Designing a nanobody against a barstar family protein

How can a binder grip a surface that mixes acidic side chains, aromatic rings and glycine-rich loops? Charges and exposed backbone need partners to replace the water they lose, while rings need something to lie against. This is the problem posed by our site, on a barstar family protein from Cypionkella sp.

The target sequence is: MKTQADIQATRPAIQIEIKGASISSIAGFYREINRVFMAGEDWVLGDSLDALSDMLYGGYGVAAGGGAVVILWSDMAQSRAALGVEATRGWLLAKLNTPGKFDRVAVQAQLDALERGDGPSYFAIIESIFAEHPRFQIVQA

The starting nanobody is: EVQLVESGGGLVQTGDSLRLSCAASGSTSNIDAMAWFRQAPGKQRELVARVFSDGSTRYADFAKVRFTISRDTAKQTVYLQMSSLRPEDTAVYYCAVHKGYQLYWGQGTQVTVSS

In silico complex, binder last:
Amino acid sequence: MKTQADIQATRPAIQIEIKGASISSIAGFYREINRVFMAGEDWVLGDSLDALSDMLYGGYGVAAGGGAVVILWSDMAQSRAALGVEATRGWLLAKLNTPGKFDRVAVQAQLDALERGDGPSYFAIIESIFAEHPRFQIVQA
Amino acid sequence: EVQLVESGGGLVQTGDSLRLSCAASGSTSNIDAMAWFRQAPGKQRELVARVFSDGSTRYADFAKVRFTISRDTAKQTVYLQMSSLRPEDTAVYYCAVHKGYQLYWGQGTQVTVSS
């Protein structure tokens, strides 16, 4: 895990902004991700947590080149609320309504955990994904 | 520079299986991961699966049930075994290689699943 000092010692950090006030839904989150991270690409990243994780692994978009990235996430509390329990429930229910495409047992277990208060919101999953990629540091604003 | 050649695409029917292959050539040292993406006309490009140099894998959620990624390290070749294909799997499938913090793309192979 790199500290702020380690990031500064190895490479100049790229600073970008996620405009949290523009994120009112899961689809809105991916529109903002594409706007900020994929601007230099001639294709559009798909709207999924797996696509997000892959992009942060690197090789394209802002993640190309391997350098440290500081992400200013303005109005992050607003994003957290928009991607909270209700959005997460809707996402999991949509998967359950798509027979044969997703592992139904696993999706039902996620939904059950969410309803008990034991499972993460969509926003919490996003935070975990960013945390797996320490070259990306989120700064709440 | 890495060059990628996909093969194995084609026209199949709902319920069929298909195996895609992608051979990497050229400067293939230090390949960190190999992957498959797909893109239907007018749609976003999405990850299907990735296999890392240590043999670990990651799958998109839609792919976990029906698709399997594997690699042959000696041949620097990645495979995508697709089963129980559906019309919504119709797309151009792109091979990709992660090397030196860069992603290199193949030209793609068309998979068409008729009902």

Every complex here is a model, and every binding outcome is a prediction drawn from such models. Numbering runs sequentially along each chain and follows no antibody scheme. Each trial mutates the baseline, the best design so far, in the nanobody's binding loops, CDR1 to CDR3.

1. Asp32 in CDR1 only grazes the target's Tyr57. Does Asp32Phe impair binding? Yes, predicted binding is impaired, and the baseline stands. The variant cannot be placed reliably on the target, so there are no new contacts to interpret. Perhaps a small, charged residue suits this loop better than a hydrophobic ring.

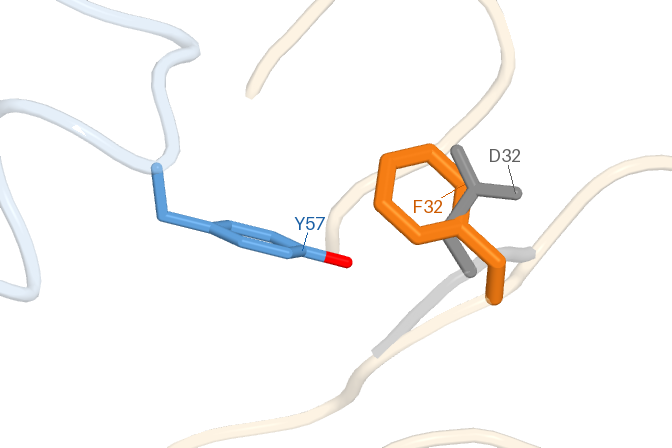
Asp32Phe is overlaid on the baseline pose near target Tyr57, with the old side chain gray, the new one orange and target residues blue. Here and below, any dashes link polar atoms that lie close in one sampled model; the discussion ignores those that don't recur across predictions.

2. Tyr101 in CDR3 lies against target Gly65 and Gly66, with a hydrogen bond between its backbone and that of Gly65. Would you rate Tyr101Asn positive, negative or null for affinity? Positive, the prediction says, and it joins the baseline. Asn101 merely brushes target Gly59, Ala64 and Gly66. Lighter contact does not explain a gain, though a small polar group may sit more comfortably beside exposed backbone.

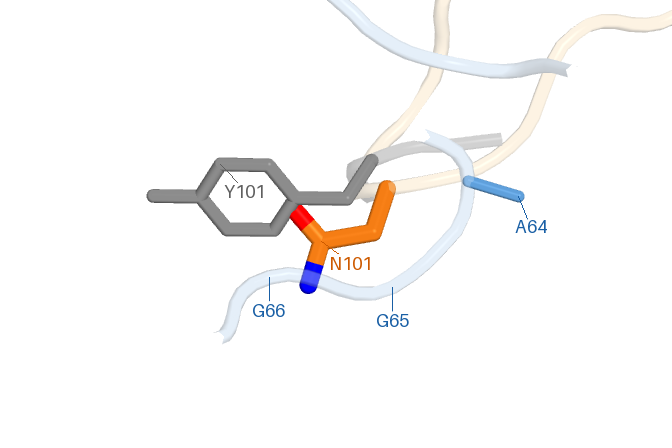
Tyr101Asn is shown with target Ala64, Gly65 and Gly66.

3. Phe52 in CDR2 rests against target Tyr57. What is the expected effect of Phe52Ile? It is expected to diminish binding, so Phe52 stays. Isoleucine still meets Tyr57, and contacts even appear elsewhere, including a salt bridge from binder Arg58 to target Asp50. A flat ring probably matches the tyrosine better than a branched chain does.

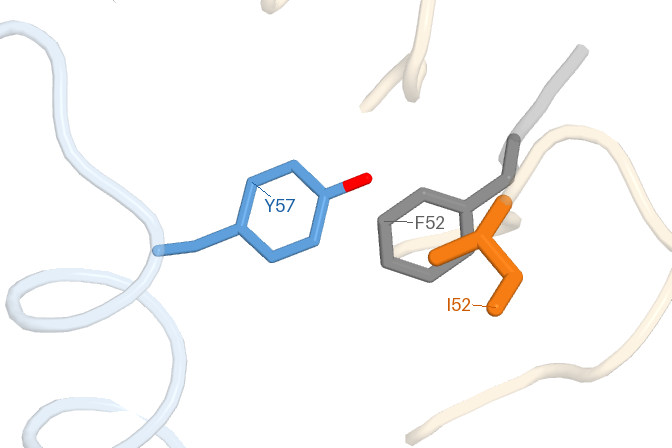
Phe52Ile appears beside target Tyr57.

4. Tyr59 in CDR2 hardly reaches target Asp50. Does the Tyr59Ile variant retain less affinity than the baseline? No, it is predicted to hold far more, and it becomes the baseline. Ile59 makes equally faint contact, but binder Phe37, Leu47 and Arg58 now settle against target Trp43, Asp50 and Ser53, respectively. The benefit therefore seems indirect, perhaps a change in how the surrounding face is seated.

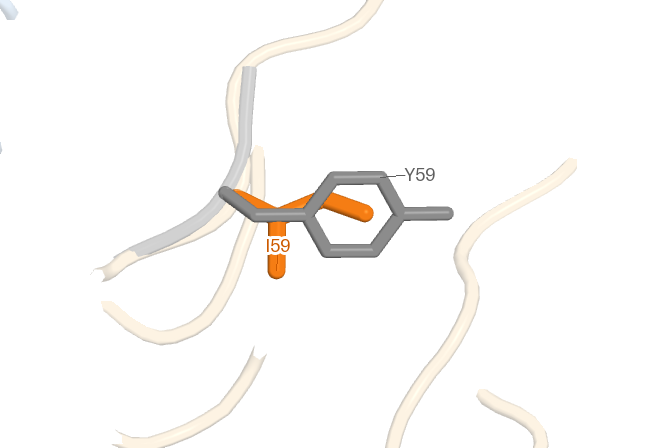
Tyr59Ile is shown with no target residue near enough to draw.

5. In this baseline, Asn101 sits against target Gly65. Does Asn101Lys tend to improve or spoil binding? In the models it spoils it, and we keep asparagine. Lysine skims target Gly59, Ala64 and Gly65. Binder Arg58 gains a salt bridge to target Asp50, while binder Phe37 loses target Trp43. A long, charged chain may be poorly served by a loop that offers it no opposite charge.

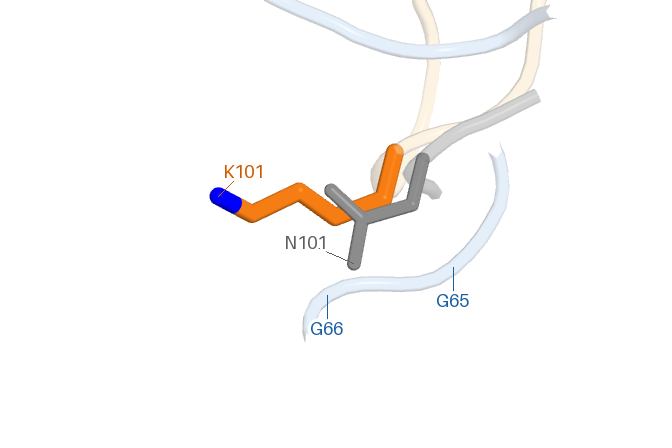
Asn101Lys is drawn with target Gly65 and Gly66.

6. Binder Asp32 still lies at the fringe of target Tyr57. Is the Asp32Tyr variant worse at binding than the baseline? Yes, it is predicted to be far worse, and it is set aside. No dependable binding geometry emerges. Both aromatic replacements fare badly, which suggests that a hydroxyl cannot make up for added bulk or lost charge.

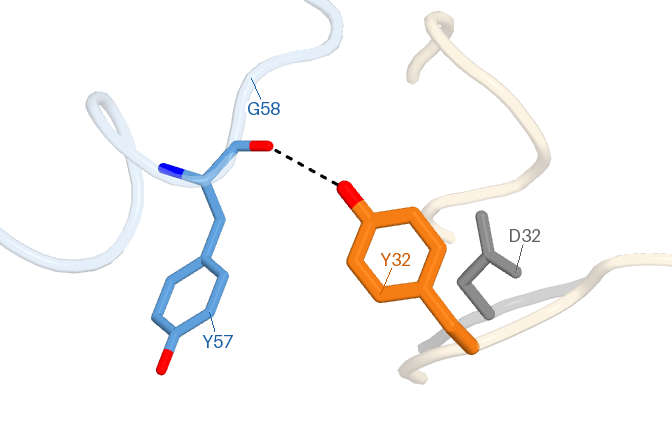
Asp32Tyr appears with target Tyr57 and Gly58.

7. Binder Ala33, Phe52 and His98 all touch target Tyr57, and His98 also hydrogen-bonds to the backbone of target Gly58. Does Ala33Phe+Phe52Leu+His98Glu impair binding? Yes, computed binding is severely impaired, and the baseline is unchanged. The model finds no convincing arrangement for the pair. Altering size, shape and charge around one ring may disrupt its fit, but we cannot blame any single mutation.

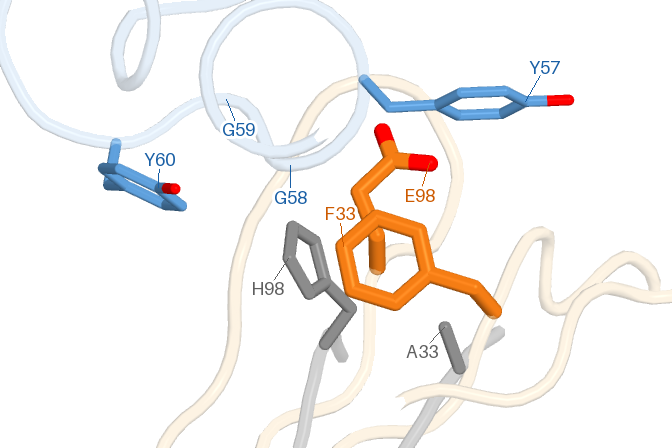
His98Glu and Ala33Phe are shown with target Tyr57, Gly58, Gly59 and Tyr60.

8. Consider binder Asp32 and its glancing contact with target Tyr57. Is Asp32Pro positive, negative or null for affinity? Negative, by prediction, so aspartate remains. Proline touches Tyr57 just as lightly, and binder Phe37 parts from target Trp43. Since proline, phenylalanine and tyrosine all fall short, aspartate may matter for the loop's shape or solvation more than for direct contact.

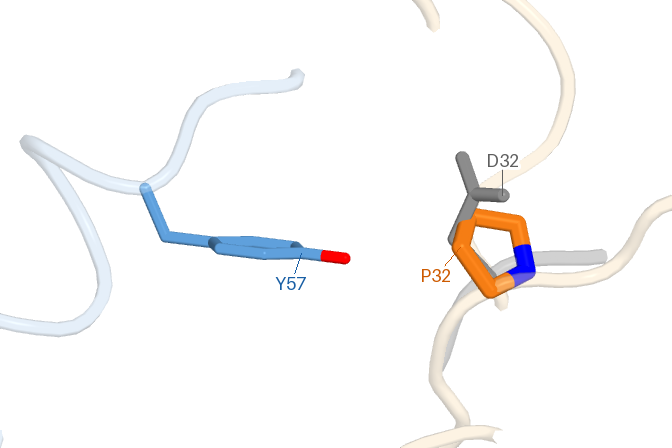
Asp32Pro is drawn beside target Tyr57.

9. Arg58 in CDR2 currently leans on target Ser53. What effect should we expect from Arg58His? It is expected to diminish binding and is not adopted. Histidine contacts target Asp50 and hydrogen-bonds to it, while binder Phe37 again loses target Trp43. Shorter and usually neutral, histidine probably suits this acidic patch less well than arginine, despite the new bond.

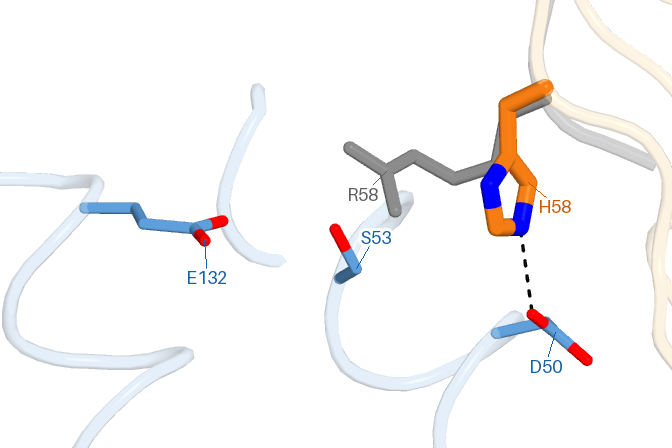
Arg58His appears with target Asp50, Ser53 and Glu132.

10. Ala33 in CDR1 nestles against target Tyr57. Does the Ala33Trp variant retain less affinity than the baseline? Yes, its predicted affinity is far lower, and alanine stays. The modelled complex is too uncertain to yield contacts. A likely reason is crowding, since a large indole must fit where there was only a methyl group.

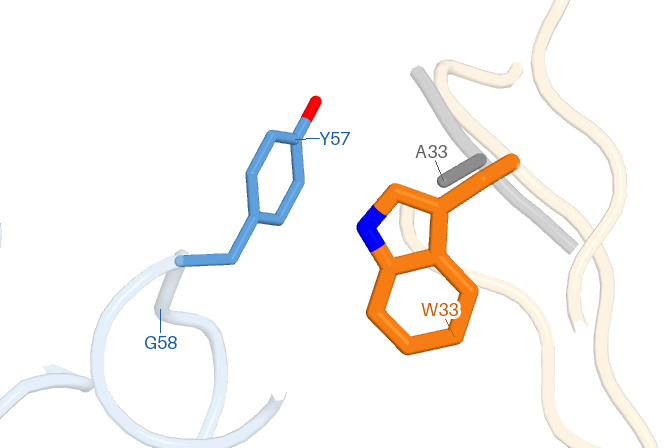
Ala33Trp is shown with target Tyr57 and Gly58.

11. The binder's Ser53 and Ser56, in CDR2, make no lasting target contact, while His98 in CDR3 touches target Tyr57 and hydrogen-bonds to the Gly58 backbone. Does Ser53Asn+Ser56Gly+His98Leu improve or spoil binding? It improves predicted binding, and all three mutations enter the baseline. Asn53 and Gly56 also lack steady contacts, and Leu98 keeps Tyr57 without the hydrogen bond. Binder Phe37 gains target Tyr60 and binder Arg58 gains target Asp50, while binder Ala33 and Ala60 let go of Tyr57 and Asp50, respectively. Leucine's hydrophobic fit against the ring is a plausible cause, but the trial does not isolate it.

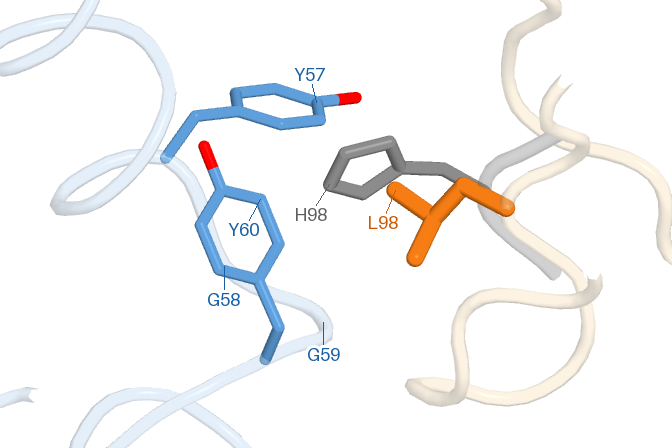
His98Leu is drawn with target Tyr57, Gly58, Gly59 and Tyr60.

12. Binder Arg50 forms a salt bridge with target Asp54, and binder Leu98 meets target Tyr57. Leu103 in CDR3 lies against target Tyr60 and pairs backbones with target Gly59. Is Arg50Ser+Leu98Met+Leu103Met worse at binding than the baseline? Yes, far worse by prediction, and it is dropped. Its position on the target is unresolved. Serine cannot supply the salt bridge, which may be the main cost, although the more flexible methionines could contribute.

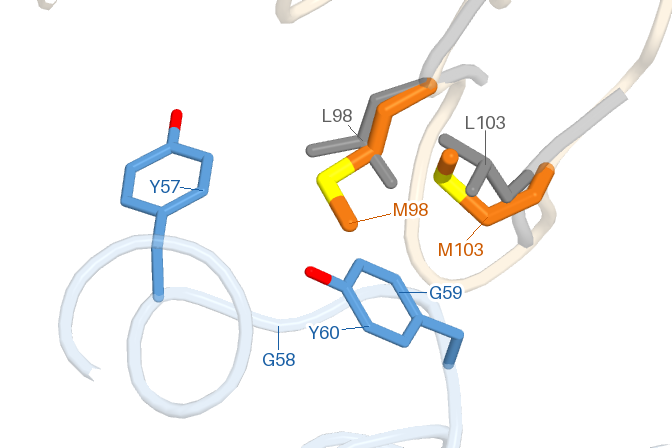
Leu98Met and Leu103Met are overlaid on the baseline pose, with target Tyr57, Gly58, Gly59 and Tyr60.

13. Asn30 in CDR1 has no consistent partner on the target. Does Asn30Gly impair binding? No, predicted binding is left about the same, and the baseline keeps asparagine. Glycine finds no steady partner either, so this side chain appears to contribute little to the interface.

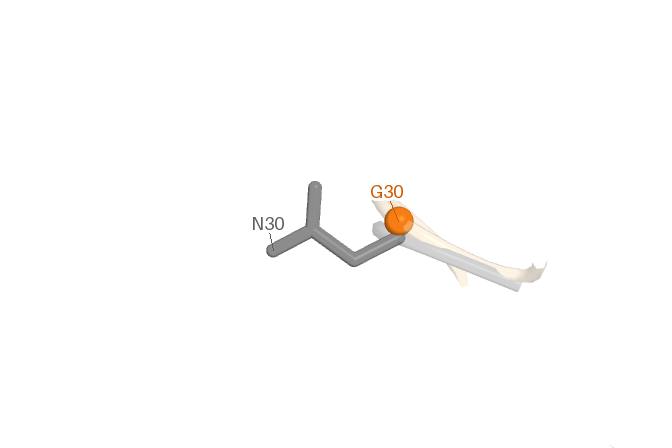
Asn30Gly is shown with no target residue within drawing range.

14. Binder Phe52 meets target Tyr57, and binder Leu103 holds target Gly59 and Tyr60. Binder Arg58 now lies along target Asp50, Ser53 and Asp54, with a hydrogen bond to Ser53 and a salt bridge to Asp54. How would you rate Phe52Ser+Arg58Ser+Leu103Glu for affinity? Strongly negative, the models indicate, so the baseline stands. No trustworthy complex results. Lost hydrophobic surface and a more negative charge near an acidic site could both hurt, but their effects cannot be separated.

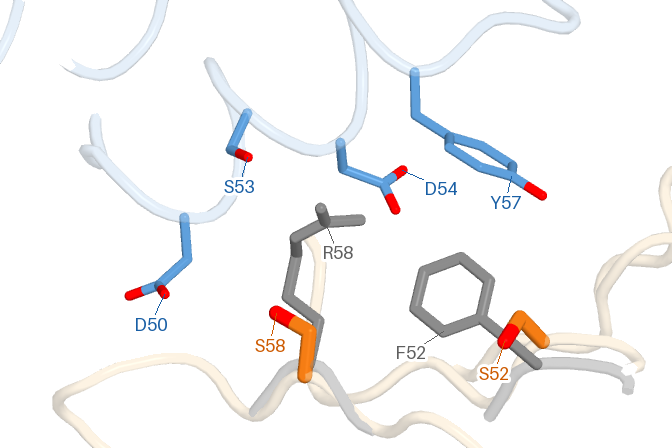
Arg58Ser and Phe52Ser are overlaid on the baseline pose, with target Asp50, Ser53, Asp54 and Tyr57.

15. With binder Arg58 spanning target Asp50, Ser53 and Asp54, what do we expect of Arg58His alone in this baseline? It is expected to diminish binding greatly, and arginine stays. Histidine again touches and hydrogen-bonds to Asp50, leaving Ser53 and Asp54 behind. Among other shifts, binder Phe37 and Leu47 lose target Trp43 and Ala51, respectively. The penalty exceeds that in trial 9, probably because arginine now has more to give up.

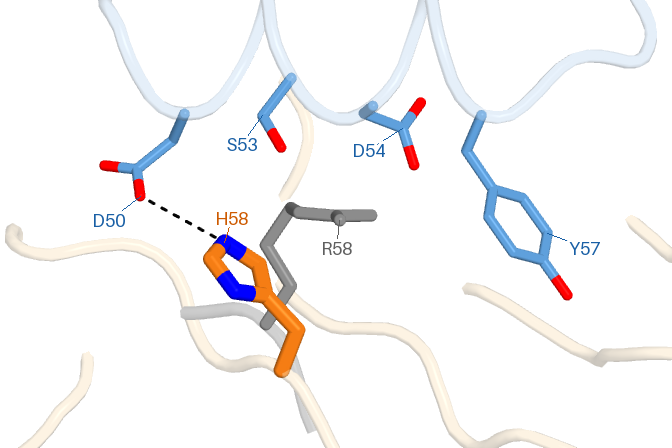
Arg58His appears with target Asp50, Ser53, Asp54 and Tyr57.

16. Binder Arg58 engages that same acidic patch, while binder Leu98 rests on target Tyr57 and binder Asn101 brushes target Gly59, Ala64 and Gly65. Does Arg58Ile+Leu98Asn+Asn101Leu retain less affinity than the baseline? Yes, it is predicted to retain far less, and none of it is kept. The contacts cannot be read with confidence. Hydrophobic groups replace polar ones at polar sites, and the reverse happens beside the ring, so any of the mutations may be responsible.

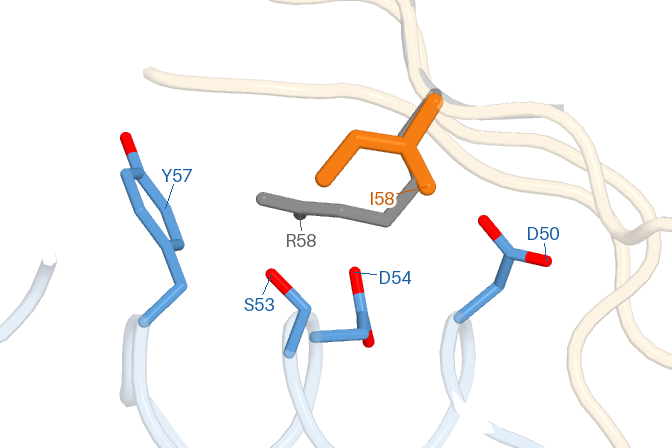
Arg58Ile is overlaid on the baseline pose, with target Asp50, Ser53, Asp54 and Tyr57.

17. Binder Ile59 makes only faint contact with target Asp50. Does Ile59Tyr, a return to the starting residue, improve or spoil binding? It spoils predicted binding badly, and isoleucine stays. Tyrosine's own contact is just as faint. Binder Asn101 gains a backbone hydrogen bond to target Gly65 and binder Arg50 reaches target Tyr57, but binder Phe37 loses target Trp43 and Tyr60, and binder Leu47 loses target Asp50. This largely mirrors trial 4 and supports an indirect role for position 59 in seating the framework.

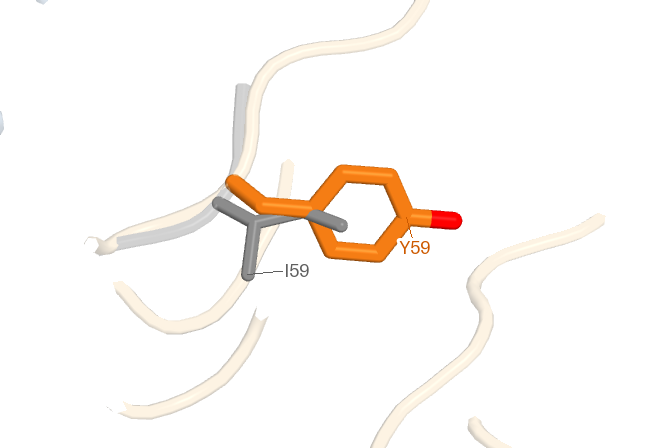
Ile59Tyr is shown with no target residue close enough to include.

The best design is the baseline from trial 11, carrying Ser53Asn+Ser56Gly+Tyr59Ile+His98Leu+Tyr101Asn. It is predicted to bind far better than the starting nanobody, and its interface is modelled with confidence.

Its sequence is: EVQLVESGGGLVQTGDSLRLSCAASGSTSNIDAMAWFRQAPGKQRELVARVFNDGGTRIADFAKVRFTISRDTAKQTVYLQMSSLRPEDTAVYYCAVLKGNQLYWGQGTQVTVSS

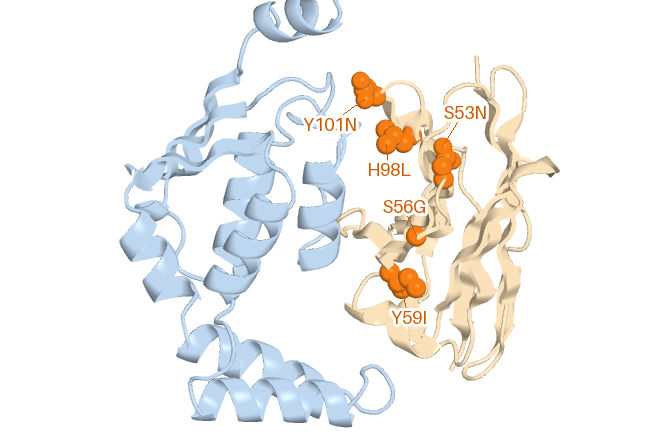
The whole final complex shows the target in pale blue and the binder in pale orange, with side chains that differ from the start as orange spheres.

What, then, does this target want from a binder? At its acidic patch, the predictions favor long, positive side chains: binder Arg58 and Arg50 both pair with target Asp54, though only Arg58 is tested alone. At target Tyr57 they favor an aromatic ring at binder position 52. Binder Leu98 and Leu103 add hydrophobic contact with target Tyr57 and Tyr60, but the evidence for them comes from combined mutations.

The binder's framework, never mutated here, carries much of the remaining interface. Its Phe37, Arg45 and Trp105 gather around target Trp43, its Gln44 and Arg45 hydrogen-bond to the adjoining target backbone, its Leu47 lies on the acidic patch, and its Asp61 pairs with target Lys95.

The predictions also favor isoleucine over tyrosine at binder position 59 and a small, neutral, polar residue at 101, although both scarcely meet the target. They argue against bulk at 33, aromatic rings or proline in place of Asp32, and giving up the arginines that face the target's acids.